Biochemist: The target is a bacterial type II toxin of the RelE/ParE family, and the binder is a nanobody.

Target sequence: MNHHILFTPQALEDLAQLDTPVAKRIIEKIQWLAEHLDQIQPETLTGAFANLYKLRVGHWRILYTIDAAQSQLTIHVIAHRRNVYKT

Starting nanobody: QVQLQESGGGLVQAGGSLRLSCAASGSISGFLQMTWYRQAPGKQREWVATMDSYGGLQYASSVEGRFTLSRDNAKNTVYLQMNSLKPEDTAVYYCNLLDKRGFYWGQGTQVTVSS

A model of the two together, with the target as the first chain:
């Protein structure tokens, strides 16, 4: 695993509220992301959130940041897609 | 499969201390985070403190300076040292393990702080 994954307290609470199969799929995709981050172009959010990236897992969106100097992937929010659109 | 067992809860007077343990019964190789939550009767579960796999520690503002996380790698155990306890700390305390396989919960240990 090339990047250290950190879940914020908010992201941990978001994950804890999901059904187990959904949470498992999201965790697996986040791990895939951390292992393949240098091979993809992360999708940014529009506007004022330019440093915040989005990962799509079914109907769910995972908002994250990357600290390349520390090789760290920080998961900030896990939300249904309708709750993350701002534009 | 990982099973988590909390222990160390009990009744203590305000100002007192308790040490909670969260012991994993299976391998925790590759865990991402181990977290303490608490839930008082009739309230939502509250995040308390988190240890990541690199030894980073985070605390809720309500407990910072009073609670301390530590681990014993040989025993696959994380500890929560709770000092200067207040009646507001009364809750069932739950340990949670996040790893690549999922999100695992212990059954909880009761902490009761009397005034």
């Amino acid at each position: 695993m090339n990047h250290h994954i950190l879940f914020t307290p908010q992201a941990l609470e978001d994950l804890a509220q999901l059904d187990t199969p959904v949470a498992k799929r999201i965790i697996e995709k986040i791990q895939w992301l951390a292992e393949h981050l240098d091979q993809i172009q992360p999708e940014t959010l529009t506007g004022a959130f330019a440093n915040l990236y989005k990962l799509r897992v079914g109907h769910w969106r995972i908002l994250y940041t990357i600290d390349a100097a520390q090789s760290q992937l920080t998961i900030h929010v896990i939300a249904h897609r309708r709750n993350v659109y701002k534009t | 499969q990982v099973q988590l067992q909390e222990s160390g809860g009990g009744l203590v007077q305000a100002g007192g201390s308790l040490r909670l343990s969260c012991a994993a019964s299976g391998s925790i190789s590759g865990f991402l985070q181990m977290t303490w939550y608490r839930q008082a009767p009739g309230k939502q579960r509250e995040w308390v403190a988190t240890m990541d796999s690199y030894g980073g520690l985070q605390y809720a503002s309500s407990v910072e300076g009073r609670f301390t996380l530590s681990r014993d790698n040989a025993k696959n155990t994380v500890y929560l040292q709770m000092n200067s306890l207040k009646p507001e700390d009364t809750a069932v305390y739950y340990c949670n393990l996040l790893d690549k396989r999922g999100f695992y919960w212990g059954q909880g240990t009761q902490v009761t702080v009397s005034s």

How does it sit?

Structural biologist: Every structure and outcome here is a computed prediction, not a measurement. Numbering runs sequentially along each chain, without an antibody scheme. The nanobody's CDR1 Gln33 packs on target Phe7 and hydrogen-bonds to its backbone, while CDR2 Tyr54 rests on target His4, in the same strand. In CDR3, Leu98 covers target Phe7, Leu15 and Ile27, and Phe103 lies against the target's helical Leu15 and Ala16. From the framework, Trp47 packs on target Pro9, and Arg45 forms a salt bridge with target Glu13.

Biochemist: What does T35Q/F103I do to the nanobody?

Structural biologist: Predicted affinity decreases. Thr35 in CDR1 only grazes target Leu12 beforehand, while Phe103 covers target Leu15 and Ala16. The candidate has no reliable pose. Losing the broad aromatic ring may cost packing, but the two mutations cannot be separated.

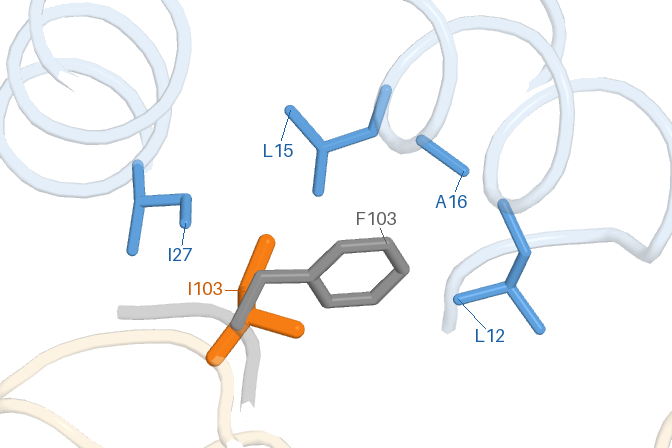
F103I laid onto the earlier design's pose, with the old side chain gray, the new one orange, and target Leu12, Leu15, Ala16 and Ile27 blue. These views use one predicted model apiece and draw its polar contacts as dashes; the description keeps to bonds found in a majority of the models.

Biochemist: And Q58H/K100E?

Structural biologist: That pair is predicted to be deleterious. Gln58 in CDR2 originally brushes target Leu6 and Pro9, and Lys100 in CDR3 brushes target Ile27 and Gln31. The candidate cannot be placed confidently, and such faint contacts don't explain why.

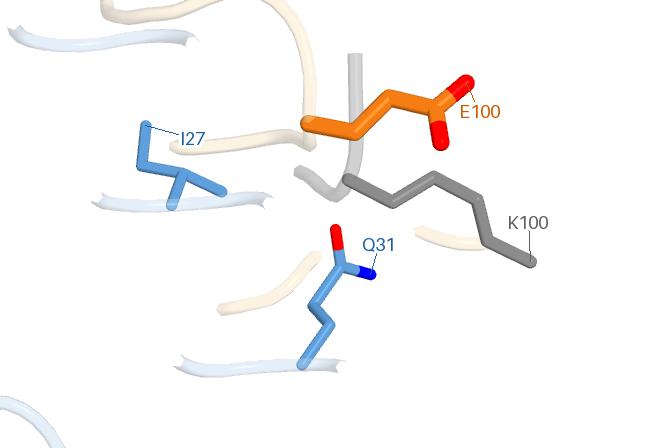
K100E with target Ile27 and Gln31.

Biochemist: How about L98W/G102V, both in CDR3?

Structural biologist: Predicted binding is much weaker, with no dependable pose. Leu98 normally fits against target Phe7, Leu15 and Ile27, and Gly102 skims that same Ile27. Both mutations add bulk, so either could crowd this hydrophobic patch.

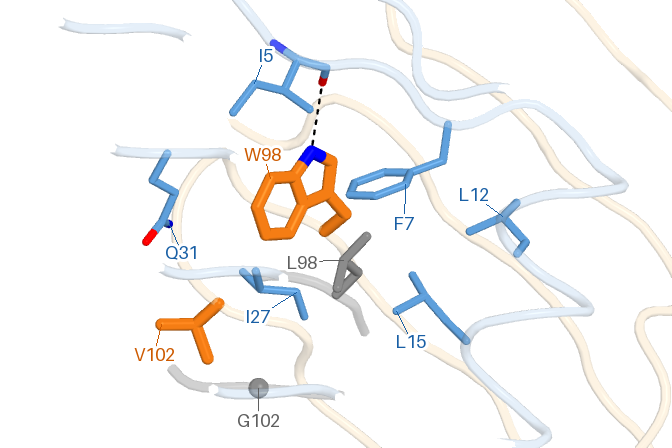
L98W/G102V with target residues including Phe7, Leu15 and Ile27.

Biochemist: What about L32I in CDR1?

Structural biologist: It is predicted to be advantageous. Leucine hardly reaches target Phe7 and Gln31, whereas isoleucine packs on target Ile5 and Phe7. Branching nearer the backbone seems to suit this strand. The binder's Trp47 also gains packing on target Leu12 and a backbone hydrogen bond to target Glu13, and its Tyr54 gains a hydrogen bond to target His4. This becomes the best design so far.

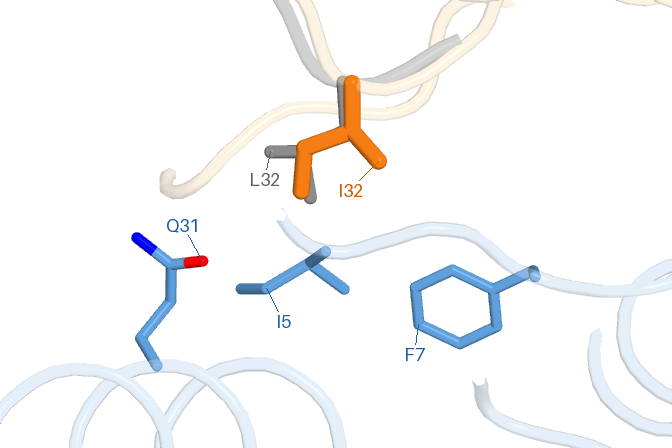
L32I with target Ile5, Phe7 and Gln31.

Biochemist: What happens with Y54T on top of that?

Structural biologist: It is predicted to be neutral. Threonine keeps the packing on target His4 but loses the hydrogen bond. Elsewhere, the binder's Ile32, Thr35 and Arg45 gain contacts with target Gln31, Leu12 and Glu13 respectively, while its Gln33 loses packing on target Leu6 and its Tyr37 lets go of target Leu12. These shifts may cancel, and the mutation is not kept.

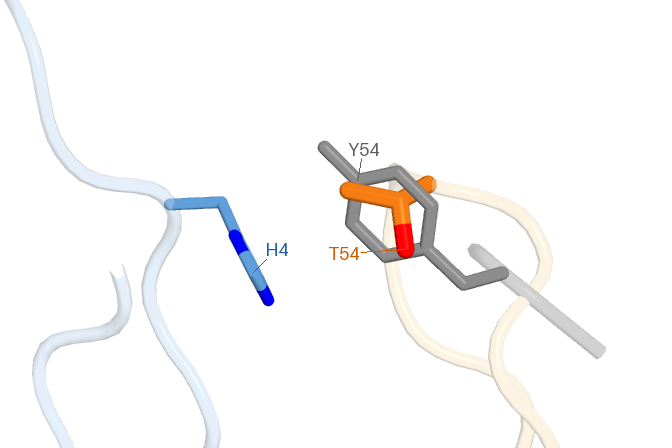
Y54T with target His4.

Biochemist: And the combination Y54T/K100G?

Structural biologist: Predicted affinity increases. Thr54 again packs on target His4. Lys100 leans on target Gln31 in the L32I design, whereas glycine only skims target Lys24, Ile27 and Gln31. The binder's Ile32 now reaches that Gln31 and its Phe103 reaches target Leu12, although the same Gln33 and Tyr37 contacts go. Since Y54T alone is neutral, K100G probably supplies the gain, perhaps by letting the loop settle against the helix. Both mutations join the best design so far.

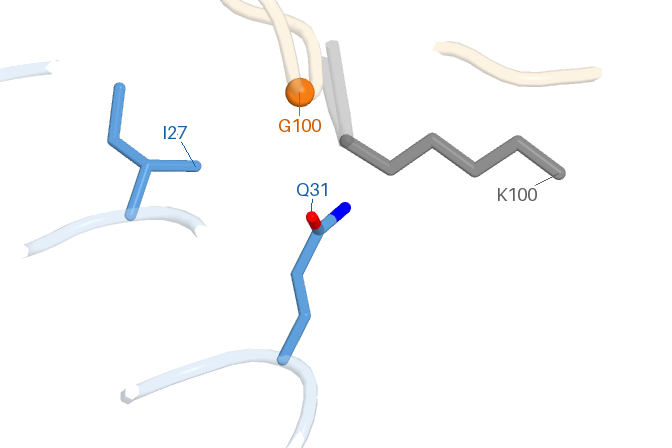
K100G with target Ile27 and Gln31.

Biochemist: How does D52Y/T54R fare in CDR2?

Structural biologist: It is predicted to be very damaging. Before the change, Asp52 lightly touches target His4, Ile5, Leu6 and Gln72, and Thr54 packs on that histidine. Afterwards, no convincing pose emerges. The larger side chains may not fit against the strands, though neither can be blamed individually.

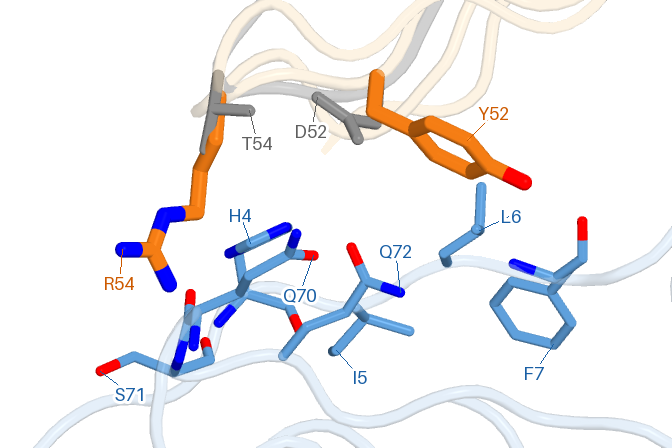
D52Y/T54R laid onto the earlier design's pose, with target residues including His4, Ile5, Leu6 and Gln72.

Biochemist: What about G102I by itself?

Structural biologist: Predicted affinity decreases sharply. Gly102 just grazes target Ile27, and with isoleucine the binder has no trustworthy placement. I infer that the loop needs either the free space or the backbone angles that glycine allows.

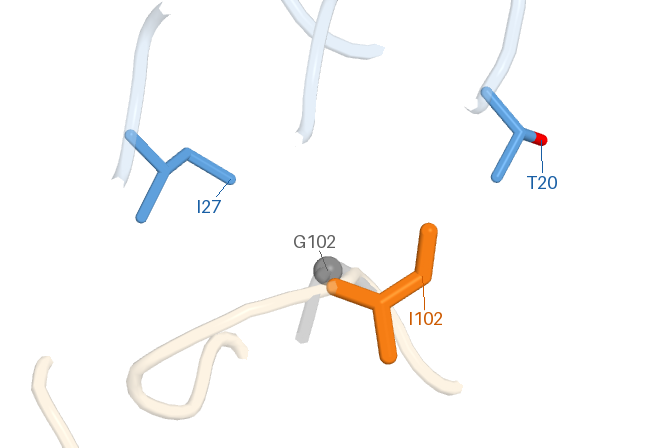
G102I with target Thr20 and Ile27.

Biochemist: And G100M?

Structural biologist: Predicted binding is weaker. Methionine packs on target Ile27 and Gln31, which glycine only brushes, but the binder's Ile32 loses its hold on that Gln31. As with lysine, a long side chain here may hinder the overall fit despite making contacts of its own.

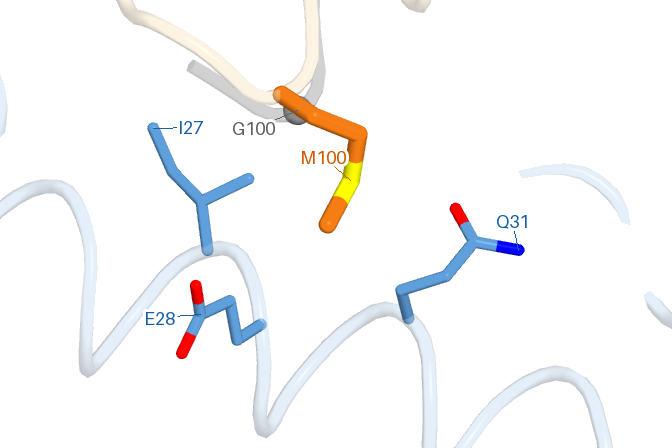
G100M with target Ile27, Glu28 and Gln31.

Biochemist: What does I32L do at this stage?

Structural biologist: The reversal is predicted to be strongly deleterious. Isoleucine packs on target Ile5, Phe7 and Gln31, and leucine retains only Gln31. The two are isomers, so shape appears to matter beyond hydrophobicity.

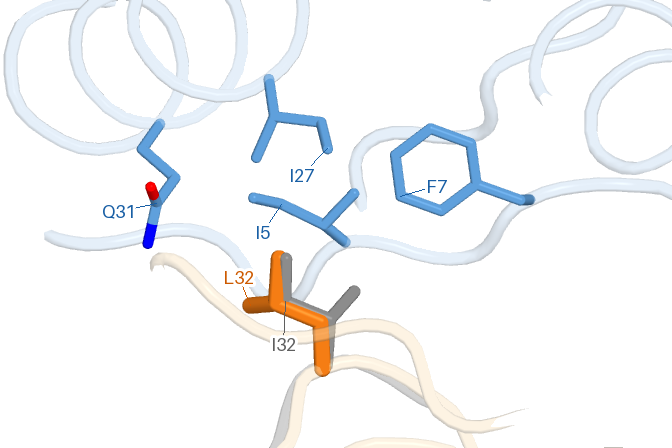
I32L with target Ile5, Phe7, Ile27 and Gln31.

Biochemist: How about D99L in CDR3?

Structural biologist: Predicted affinity decreases. Aspartate and leucine both make only glancing contact with target Ile27, and the binder's Leu98 actually gains packing on it. The contacts don't account for this result.

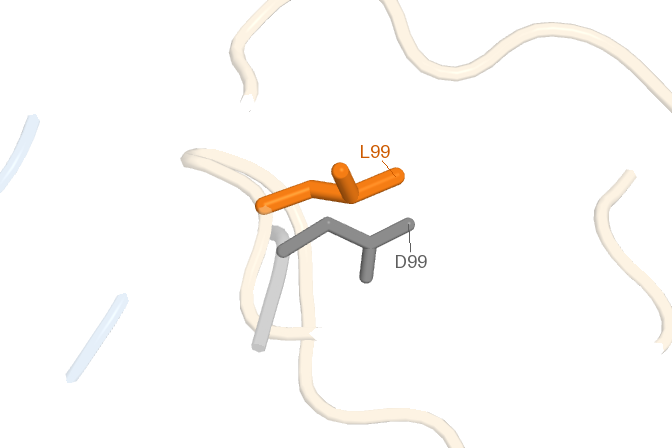
D99L, with no target residue close enough to be drawn.

Biochemist: And D52E, which keeps the charge?

Structural biologist: It is predicted to be highly damaging. Where aspartate lightly touches the target's strands, glutamate packs on target Leu6. The binder's Gln33, Leu98 and Trp105 gain packing on target Leu6, Ile27 and Ala16 respectively. However, its Ile32 loses target Gln31 and its Phe103 loses target Leu12. The extra methylene may nudge the nanobody into a poorer position.

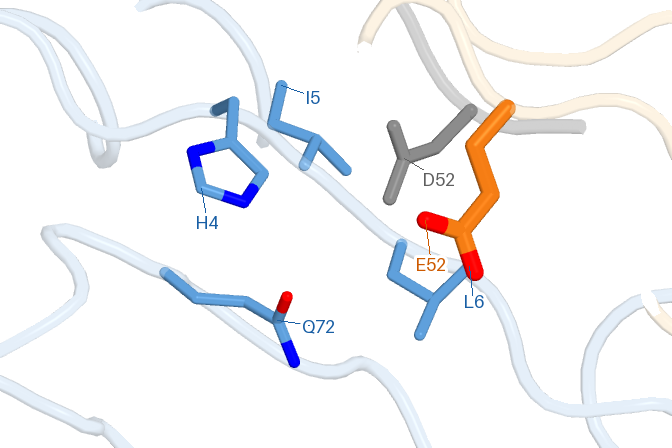
D52E with target His4, Ile5, Leu6 and Gln72.

Biochemist: What happens with Q33Y in CDR1?

Structural biologist: Predicted binding is far weaker. Gln33 packs on target Phe7 and hydrogen-bonds to its backbone, while the tyrosine candidate finds no reliable pose. A rigid ring probably cannot reproduce the way glutamine's amide meets the strand.

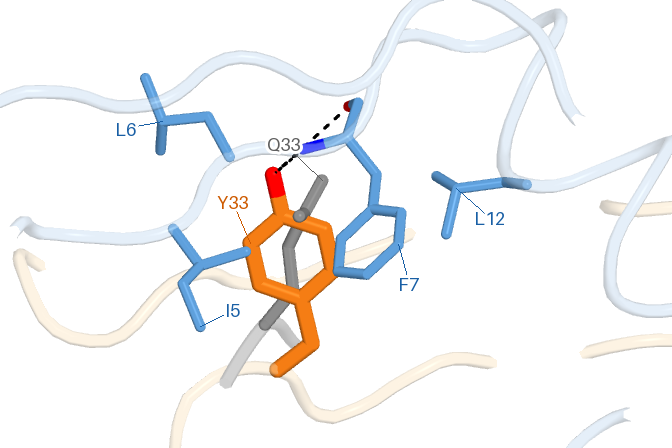
Q33Y with target Ile5, Leu6, Phe7 and Leu12.

Biochemist: And Q33R/G102R?

Structural biologist: Predicted affinity decreases steeply, and the pose is uncertain. The arginines replace the glutamine bonded to target Phe7 and the glycine beside target Ile27. Each position has proved sensitive alone in the predictions, so either could be responsible.

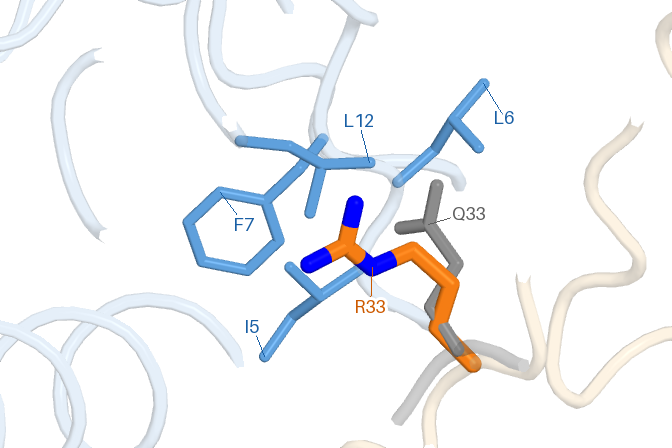
Q33R laid onto the earlier design's pose, with target Ile5, Leu6, Phe7 and Leu12.

Biochemist: What about R101N in CDR3?

Structural biologist: It is predicted to be beneficial. Arg101 has no lasting contact with the target, whereas asparagine hydrogen-bonds to target Lys24. A neutral amide can accept a bond from lysine, and removing arginine's positive charge may also ease repulsion. This is now the best design so far.

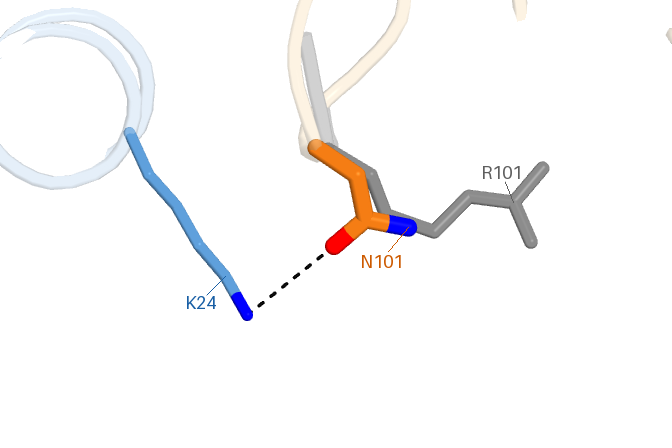
R101N with target Lys24.

Biochemist: How does G102I fare with Asn101 beside it?

Structural biologist: Predicted binding is again much weaker. Glycine's light touch on target Ile27 gives way to isoleucine's light touch on target Thr20. The binder's Asn101 loses its bond to target Lys24, and its Ile32 loses target Gln31, suggesting that the side chain displaces the loop.

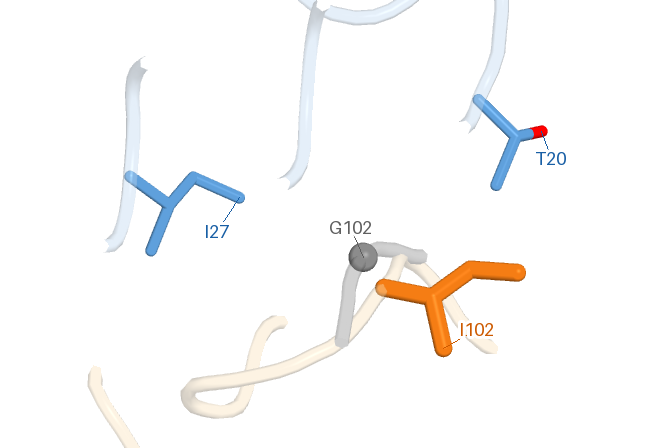
G102I with target Thr20 and Ile27.

Biochemist: Which design is best overall?

Structural biologist: The one carrying L32I/Y54T/K100G/R101N. Its predicted binding is far stronger than the starting design's, and its interface is modelled with confidence.

Final nanobody: QVQLQESGGGLVQAGGSLRLSCAASGSISGFIQMTWYRQAPGKQREWVATMDSTGGLQYASSVEGRFTLSRDNAKNTVYLQMNSLKPEDTAVYYCNLLDGNGFYWGQGTQVTVSS

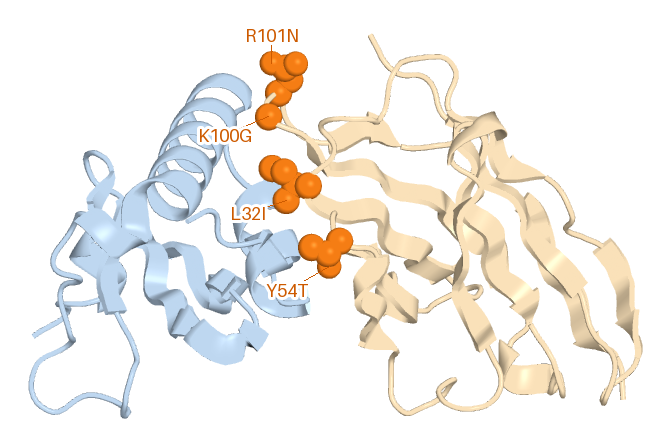
The whole final complex, with the target pale blue, the binder pale orange and the side chains that differ from the start as orange spheres.

Biochemist: So what does this target want from a binder?

Structural biologist: The predictions favor close hydrophobic packing supported by well-placed amides. At the target's strand, they favor isoleucine at binder position 32, against Ile5 and Phe7 and reaching the helical Gln31, and glutamine at 33, bonded to the Phe7 backbone. Either threonine or tyrosine at binder position 54 can cover target His4.

The binder's Trp47 sits on target Pro9, its Leu98 on target Phe7 and Leu15, and its Phe103 on target Leu12, Leu15 and Ala16, though none of these is tested alone. In CDR3, the predictions favor glycines at 100 and 102, flanking an asparagine that bonds to target Lys24.

They disfavor bulk at those glycines, leucine at binder positions 32 or 99, and larger replacements for the binder's Gln33 or Asp52. Extra contacts alone are a poor guide, since several candidates gain some while their predicted affinity decreases.